A minibinder against a pyridoxamine 5'-phosphate oxidase N-terminal domain-containing protein

Sequence of the bacterial target: MTSEIEENGPLNPEEVATRAVDLIDNQNTMTLATSDGQSAWAAPVYYVYVRAAFYFFSDPGSRHIQEGLTTGRSSAAIHAPSIEWRDICGVQMSGKIERIPLGREAASAFSAYLKKYPFCKDFFSPGSVLNLETFSGQFKAKLYKFIPERVLYQDNRIKFGHRELVDLSAG

Sequence of the 68-residue starting minibinder: MSPSKQIYAKYLYYFLVMEAEDEGHKLSPKQIKAIYNAVVDYVDNNDDDDDDDDDIDDLMDIVEDILQ

Backbone model:
Amino acid sequence: MTSEIEENGPLNPEEVATRAVDLIDNQNTMTLATSDGQSAWAAPVYYVYVRAAFYFFSDPGSRHIQEGLTTGRSSAAIHAPSIEWRDICGVQMSGKIERIPLGREAASAFSAYLKKYPFCKDFFSPGSVLNLETFSGQFKAKLYKFIPERVLYQDNRIKFGHRELVDLSAG
Amino acid sequence: MSPSKQIYAKYLYYFLVMEAEDEGHKLSPKQIKAIYNAVVDYVDNNDDDDDDDDDIDDLMDIVEDILQ
Repeated sequence: MTSEIEENGPLNPEEVATRAVDLIDNQNTMTLATSDGQSAWAAPVYYVYVRAAFYFFSDPGSRHIQEGLTTGRSSAAIHAPSIEWRDICGVQMSGKIERIPLGREAASAFSAYLKKYPFCKDFFSPGSVLNLETFSGQFKAKLYKFIPERVLYQDNRIKFGHRELVDLSAG
Repeated sequence: MSPSKQIYAKYLYYFLVMEAEDEGHKLSPKQIKAIYNAVVDYVDNNDDDDDDDDDIDDLMDIVEDILQ
């Protein structure tokens, strides 16, 4: 059903937030966008969404981390795959990237990340020796979060061209 | 504990030790063993997808005490 002529109003914010969070929970990667002021950069990351923030691992020397931390600005996009334009949905976000130091937040995010991505358990295959030295030598990524400040939800299934600002914490 | 829990415990333990050393903590063998035991106990007492933050908070209270 479309919310066109006889619709008495838009979807309530909680319903839209629920749809946006459902989309986010069903995807695995997001594309971070950053800039050095002269050119833009885009980098995909595997994320876990916890309490209105997106946690991911990246090499501290990567361009998206260096630009995100230096400028204090980043954007992100998540979309569900579709070959049909009437089914296009996704989120576009602006916000910032922060390093997550050791603590409750880091431990909780790391735990959630391992639960979402079982392939991390296979990262050190049965034939590899797993110890602290091997782990630290192979796992050079650090934990960061993307904190959204503006979130735009797009969903053509509601209405062609439907776009709405959302508060992800409402969902 | 199950093999998948053993692997999860190892990764969580390595992560905590690595992050502590990265932040400048100089861990003794006694501290490393204490962190390992705390993580194993935490994982052993958390059976399913119950993502109760209080449980991880209790682990991190113990870890913070060990790092002092």

The site centred on a nonpolar surface formed by target Phe110, Leu114, Phe124, Leu130, Leu132 and Phe135, with the basic Arg51, Arg99, Arg104 and Lys142 nearby. Helix 1 of the binder laid aromatic and aliphatic side chains on this surface, while helix 3 lay against the target helix carrying Arg104, Ala107 and Ser108. Acidic residues from both binder helices paired with the basic groups.

All structures and outcomes described here were computed, and none was measured in an experiment. Each round made substitutions in the current lead, at first the starting design, and was compared with it.

Round 1. Y11F+E19Y+M60Y was predicted to impair binding severely. In the current lead, Tyr11 nestled among target Phe110, Leu114, Phe124 and Phe135, Glu19 formed salt bridges with target Arg99 and Lys142, and Met60 rested on target Gly103, Arg104 and Ala107. The variant could not be placed reliably on the target. Loss of the Glu19 charge was one plausible cause among the three changes.

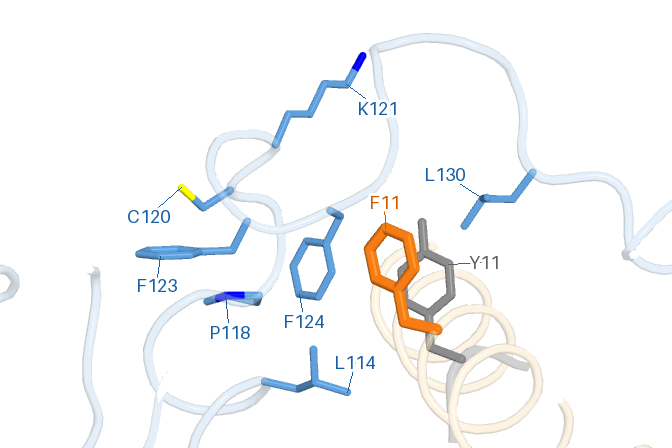
Y11F beside target Leu114, Lys121, Phe124 and Leu130, with the old side chain gray, the new one orange and target residues blue. Here and below, any dashes link polar atoms that lie close in one sampled model; the text follows the consensus of the predictions, so the two can differ.

Round 2. I7V+M18I+E19K was expected to give a much weaker binder, with no dependable bound structure. Binder Ile7 had made no lasting contact, and Met18 had touched target Phe135 and Phe139. Lysine at position 19 put a positive charge where a carboxylate had met target Arg99 and Lys142, making repulsion the likeliest explanation.

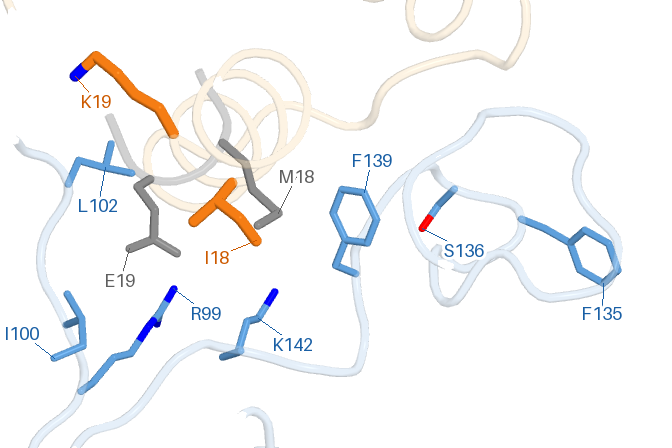
M18I and E19K with target Arg99, Phe135, Phe139 and Lys142.

Round 3. Y11M+M18W+A20M was expected to hurt binding badly, and its geometry remained uncertain. It removed the Tyr11 ring from the target's nonpolar centre while enlarging both Met18 and Ala20, which had only grazed target Leu102. Lost packing, crowding or both could have been responsible.

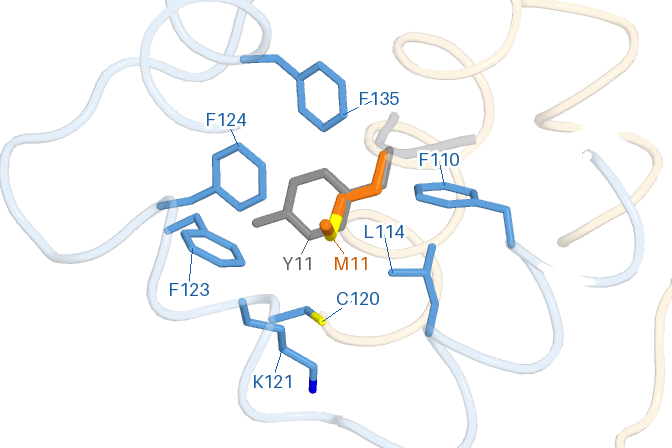
Y11M among target Phe110, Leu114, Phe124 and Phe135.

Round 4. For F15Y+E23D+M60F, the prediction was greatly impaired binding, without a credible complex. Binder Phe15 had sat against target Phe57, Ala106 and Phe110, a nonpolar setting for an added hydroxyl. Binder Glu23 had hydrogen-bonded to the backbone of target Leu102, which the shorter aspartate might not reach. A rigid ring also replaced the flexible Met60, so the cause was ambiguous.

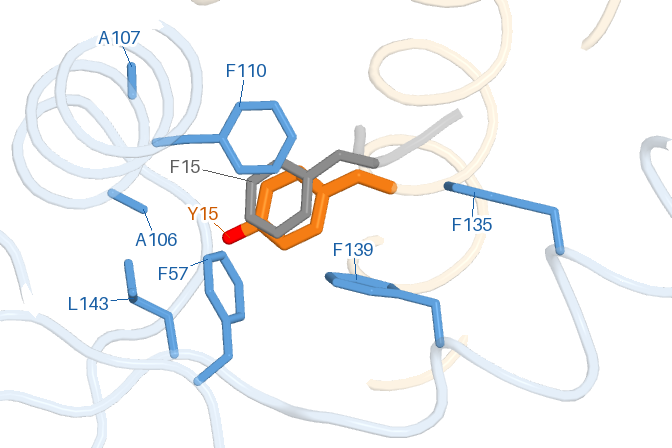
F15Y near target Phe57, Ala106 and Phe110.

Round 5. F15L+Y42K was expected to be a far weaker binder and had no well-defined placement. Since Tyr42, in binder helix 2, had no persistent target contact, suspicion fell on position 15, where leucine probably filled the space by target Phe57 and Phe110 less well than a ring. An effect of Lys42 on the binder's fold could not be excluded.

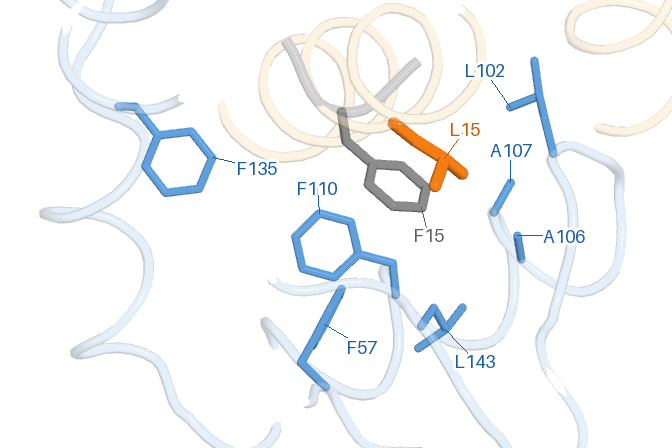
F15L with target Phe57, Ala106, Phe110 and Leu143.

Round 6. L16Q+E23L was predicted to impair binding sharply, leaving the new contacts unknown. Binder Leu16 had brushed target Leu102 and Ala107, and glutamine made that spot polar. Leucine at position 23 did the opposite, removing the group that hydrogen-bonded to the target backbone. Either mismatch may have mattered.

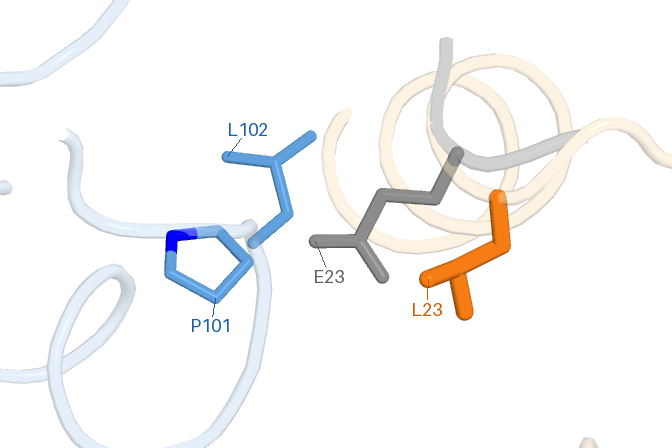
E23L next to target Pro101 and Leu102.

Round 7. Y14M+E21R was predicted to improve binding and became the current lead. Binder Met14 gave up the tyrosine's hydrogen bond to the backbone of target Leu130 but kept its packing against target Leu130, Asn131, Leu132 and Phe135. Binder Arg21 reached target Leu132, whereas Glu21 had lacked a regular partner. A pliable methionine and arginine's long aliphatic stem may both have suited this nonpolar patch, though their effects were not separated.

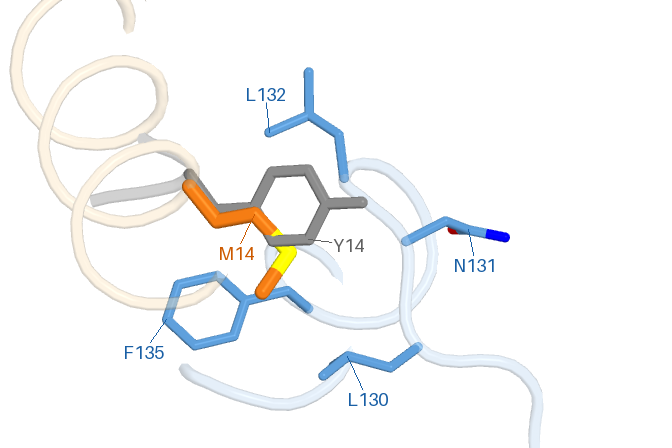
Y14M against target Leu130, Asn131, Leu132 and Phe135.

Round 8. Y13W+E23R was expected to hurt binding greatly, and no trustworthy complex emerged. Binder Tyr13 had only skimmed target Leu132. Arginine replaced the Glu23 carboxylate with a positively charged hydrogen-bond donor, presumably a poor substitute at the backbone of target Leu102, although the bulkier Trp13 may have contributed.

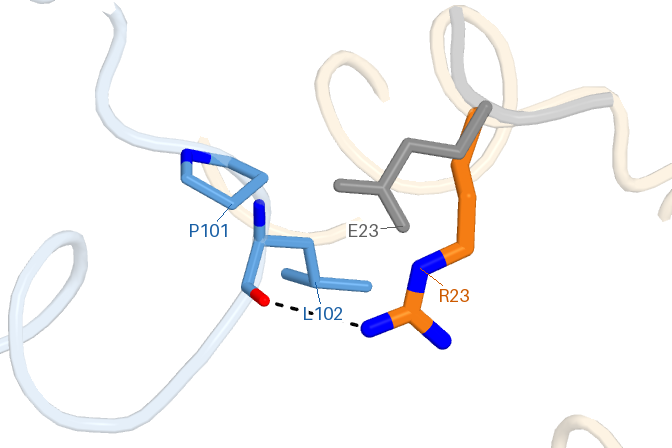
E23R beside target Pro101 and Leu102.

Round 9. D48N+D54S left predicted binding about unchanged and was not carried forward. Asp48, in a binder loop, had made glancing contact with target Lys115, which asparagine did not maintain. Position 54 in helix 3 had no regular target partner in either form. These two charges appeared dispensable.

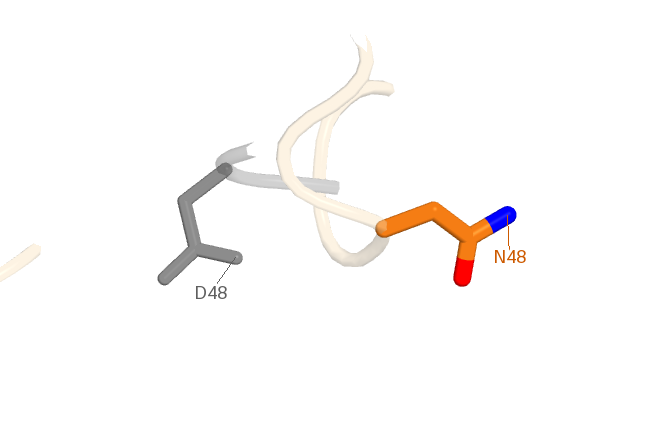
D48N, with the old binder laid onto the new pose and no target residue close enough to draw.

Round 10. With E23I+I56H, a much weaker binder was expected, and its position on the target was unresolved. Isoleucine could not reproduce the side-chain hydrogen bond of binder Glu23. Histidine brought a polar ring to where binder Ile56 had fitted against the small target residues Ala107 and Ser108. Both contacting helices may therefore have been disturbed.

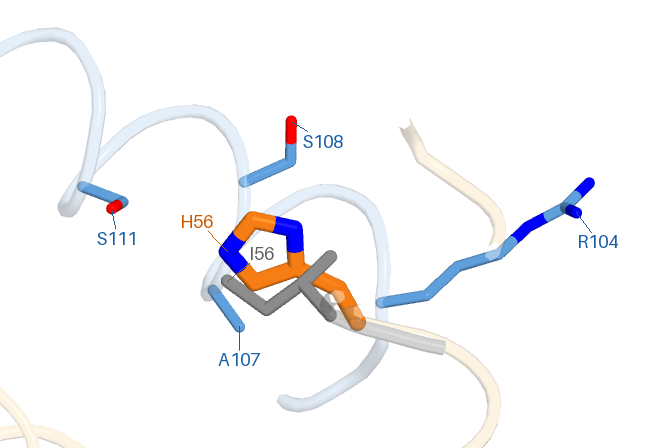
I56H with target Arg104, Ala107, Ser108 and Ser111.

Round 11. V17I+A20I was predicted to impair binding heavily and gave no reliable arrangement. Binder Val17 had leaned on target Leu132, and Ala20 lay just within reach of target Leu102. The added bulk may have prevented helix 1 from seating, but the earlier contacts did not by themselves explain so large a loss.

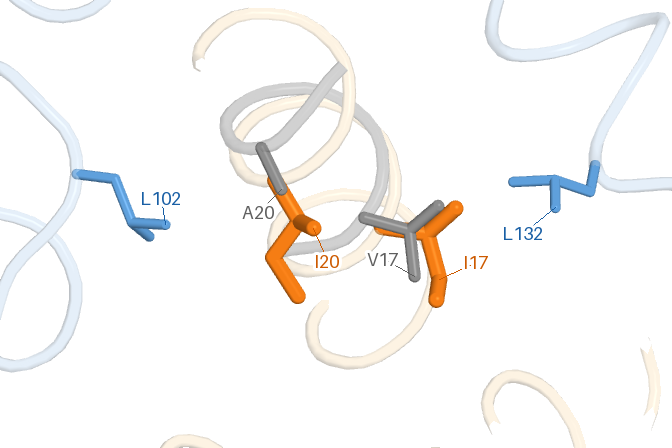
V17I and A20I with target Leu102 and Leu132.

Round 12. Y8F+M18I+D52F was expected to help binding, and all three substitutions entered the current lead. Binder Phe8 lost the tyrosine's hydrogen bond to target Ser111, stayed against Ser111 and Leu114, and added target Lys115. Binder Ile18 kept target Phe135 and exchanged Phe139 for Ser136. In helix 3, Phe52 met target Ser111 and Lys115, where aspartate had made no stable contact. Broader nonpolar coverage plausibly explained the joint gain. The presence of M18I here also pointed further toward E19K as the trouble in round 2.

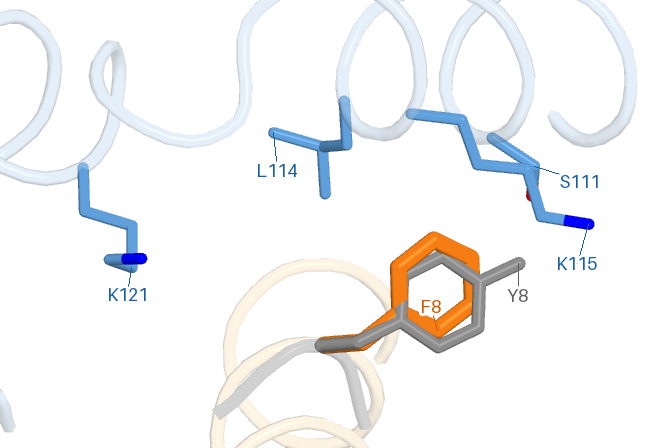
Y8F near target Ser111, Leu114, Lys115 and Lys121.

Round 13. M14Q+R21L+M60F was expected to yield a far weaker binder, for which no bound geometry could be trusted. Glutamine introduced an amide where binder Met14 had met target Leu130, Leu132 and Phe135, and Phe60 may have been too bulky beside target Gly103 and Ala107. Binder Arg21 by then touched target Leu132 and Ser136 only lightly, though its loss could also have counted.

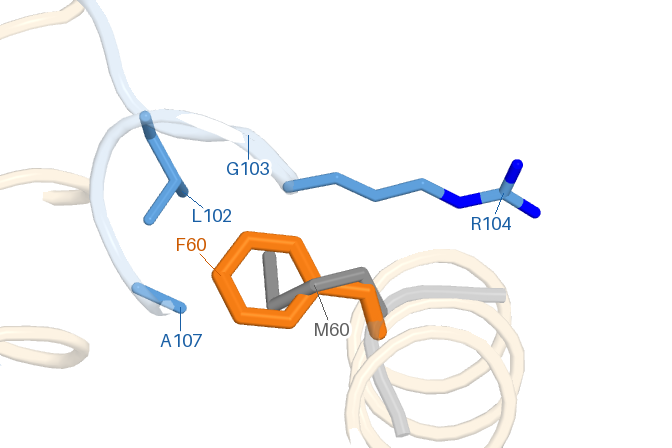
M60F beside target Leu102, Gly103, Arg104 and Ala107.

Round 14. M14T+A20M+M60S was predicted to impair binding drastically, with no convincing placement. Two binder methionines, one by target Leu130 and Phe135 and the other by target Arg104 and Ala107, became short polar residues, probably sacrificing packing at both patches. Enlargement of binder Ala20 was again a possible contributor.

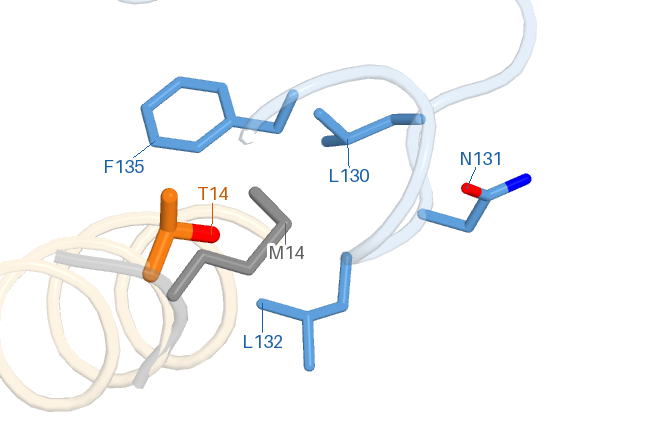
M14T with target Leu130, Asn131, Leu132 and Phe135, the variant laid onto the earlier design's pose.

Round 15. M14Y+I18M+R21E, which restored three starting residues, was expected to hurt binding. Binder Tyr14 regained its hydrogen bond to the backbone of target Leu130, and Met18 recovered target Phe139, while Glu21 made no lasting contact. Elsewhere, binder Lys10 lost its own hydrogen bond to that backbone, and Ile32 of helix 2 parted from target Leu132. The recovered contacts apparently did not repay those losses.

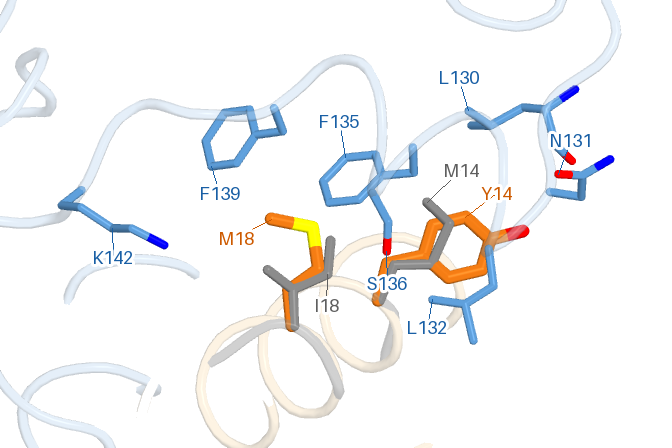
M14Y and I18M with target Leu130, Leu132, Phe135, Ser136 and Phe139.

Round 16. Y13K+F15Y+D61S was expected to be a weaker binder. Binder Tyr15 stayed against target Ala106 and Phe110 but lost Phe57. Lys13 gave up a faint contact with target Leu132, and position 61 had no steady partner before or after. Binder Leu12 gained target Phe110, while Ile32 lost target Leu132. The hydroxyl may have shifted the fit, and the milder outcome than in round 4 suggested that E23D or M60F had added to that loss, although the current lead differed.

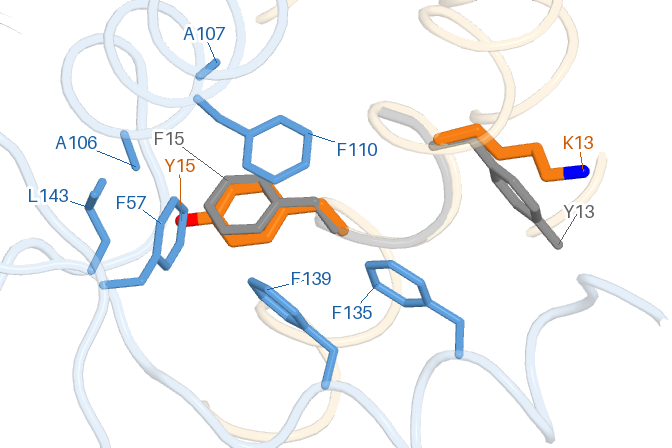
F15Y and Y13K, with target Phe57, Ala106, Phe110 and Phe135 drawn.

The best design overall was that of round 12. It carried Y8F+Y14M+M18I+E21R+D52F and was expected to be a much stronger binder than the starting design, with a confidently modelled interface.

Its sequence: MSPSKQIFAKYLYMFLVIEARDEGHKLSPKQIKAIYNAVVDYVDNNDDDDDFDDDIDDLMDIVEDILQ

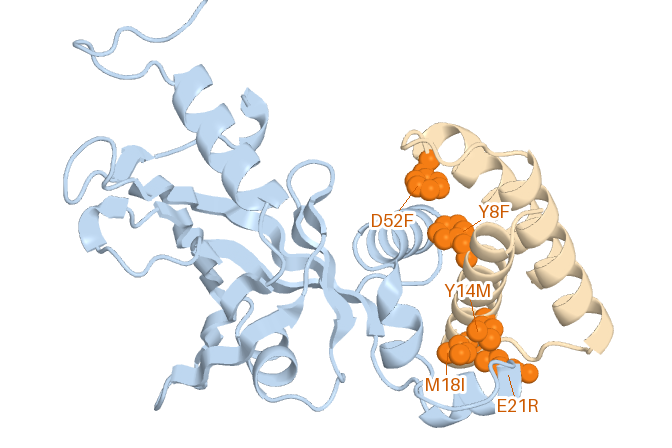
The whole final complex, with the target pale blue, the binder pale orange and side chains that differ from the start as orange spheres.

The predictions favored a nonpolar face on binder helix 1. Tyr11 lay among target Phe110, Leu114 and Phe124 and hydrogen-bonded to the backbone of target Lys121, while Phe15 offered a plain aromatic ring to target Phe57. Binder Met14, Val17 and Ile18, supported by Ile32, covered the patch around target Leu132 and Phe135. Binder Phe8 and Phe52 placed rings by target Ser111 and Lys115, and Ile56 and Met60 supplied nonaromatic packing around target Ala107.

Around this core, the favored binder residues were mostly acidic: Glu19 for target Arg99 and Lys142, Asp22 for Lys142, Asp53 for Arg51, Asp57 for Arg104, and Glu23 for the Leu102 backbone. Binder Lys10 added a hydrogen bond to the backbone of target Leu130. The predictions argued against replacing binder Tyr11, Phe15, Glu19, Glu23 or Met60, enlarging Ala20, or putting glutamine or threonine at position 14. Because every round combined substitutions, each of these preferences remained an inference.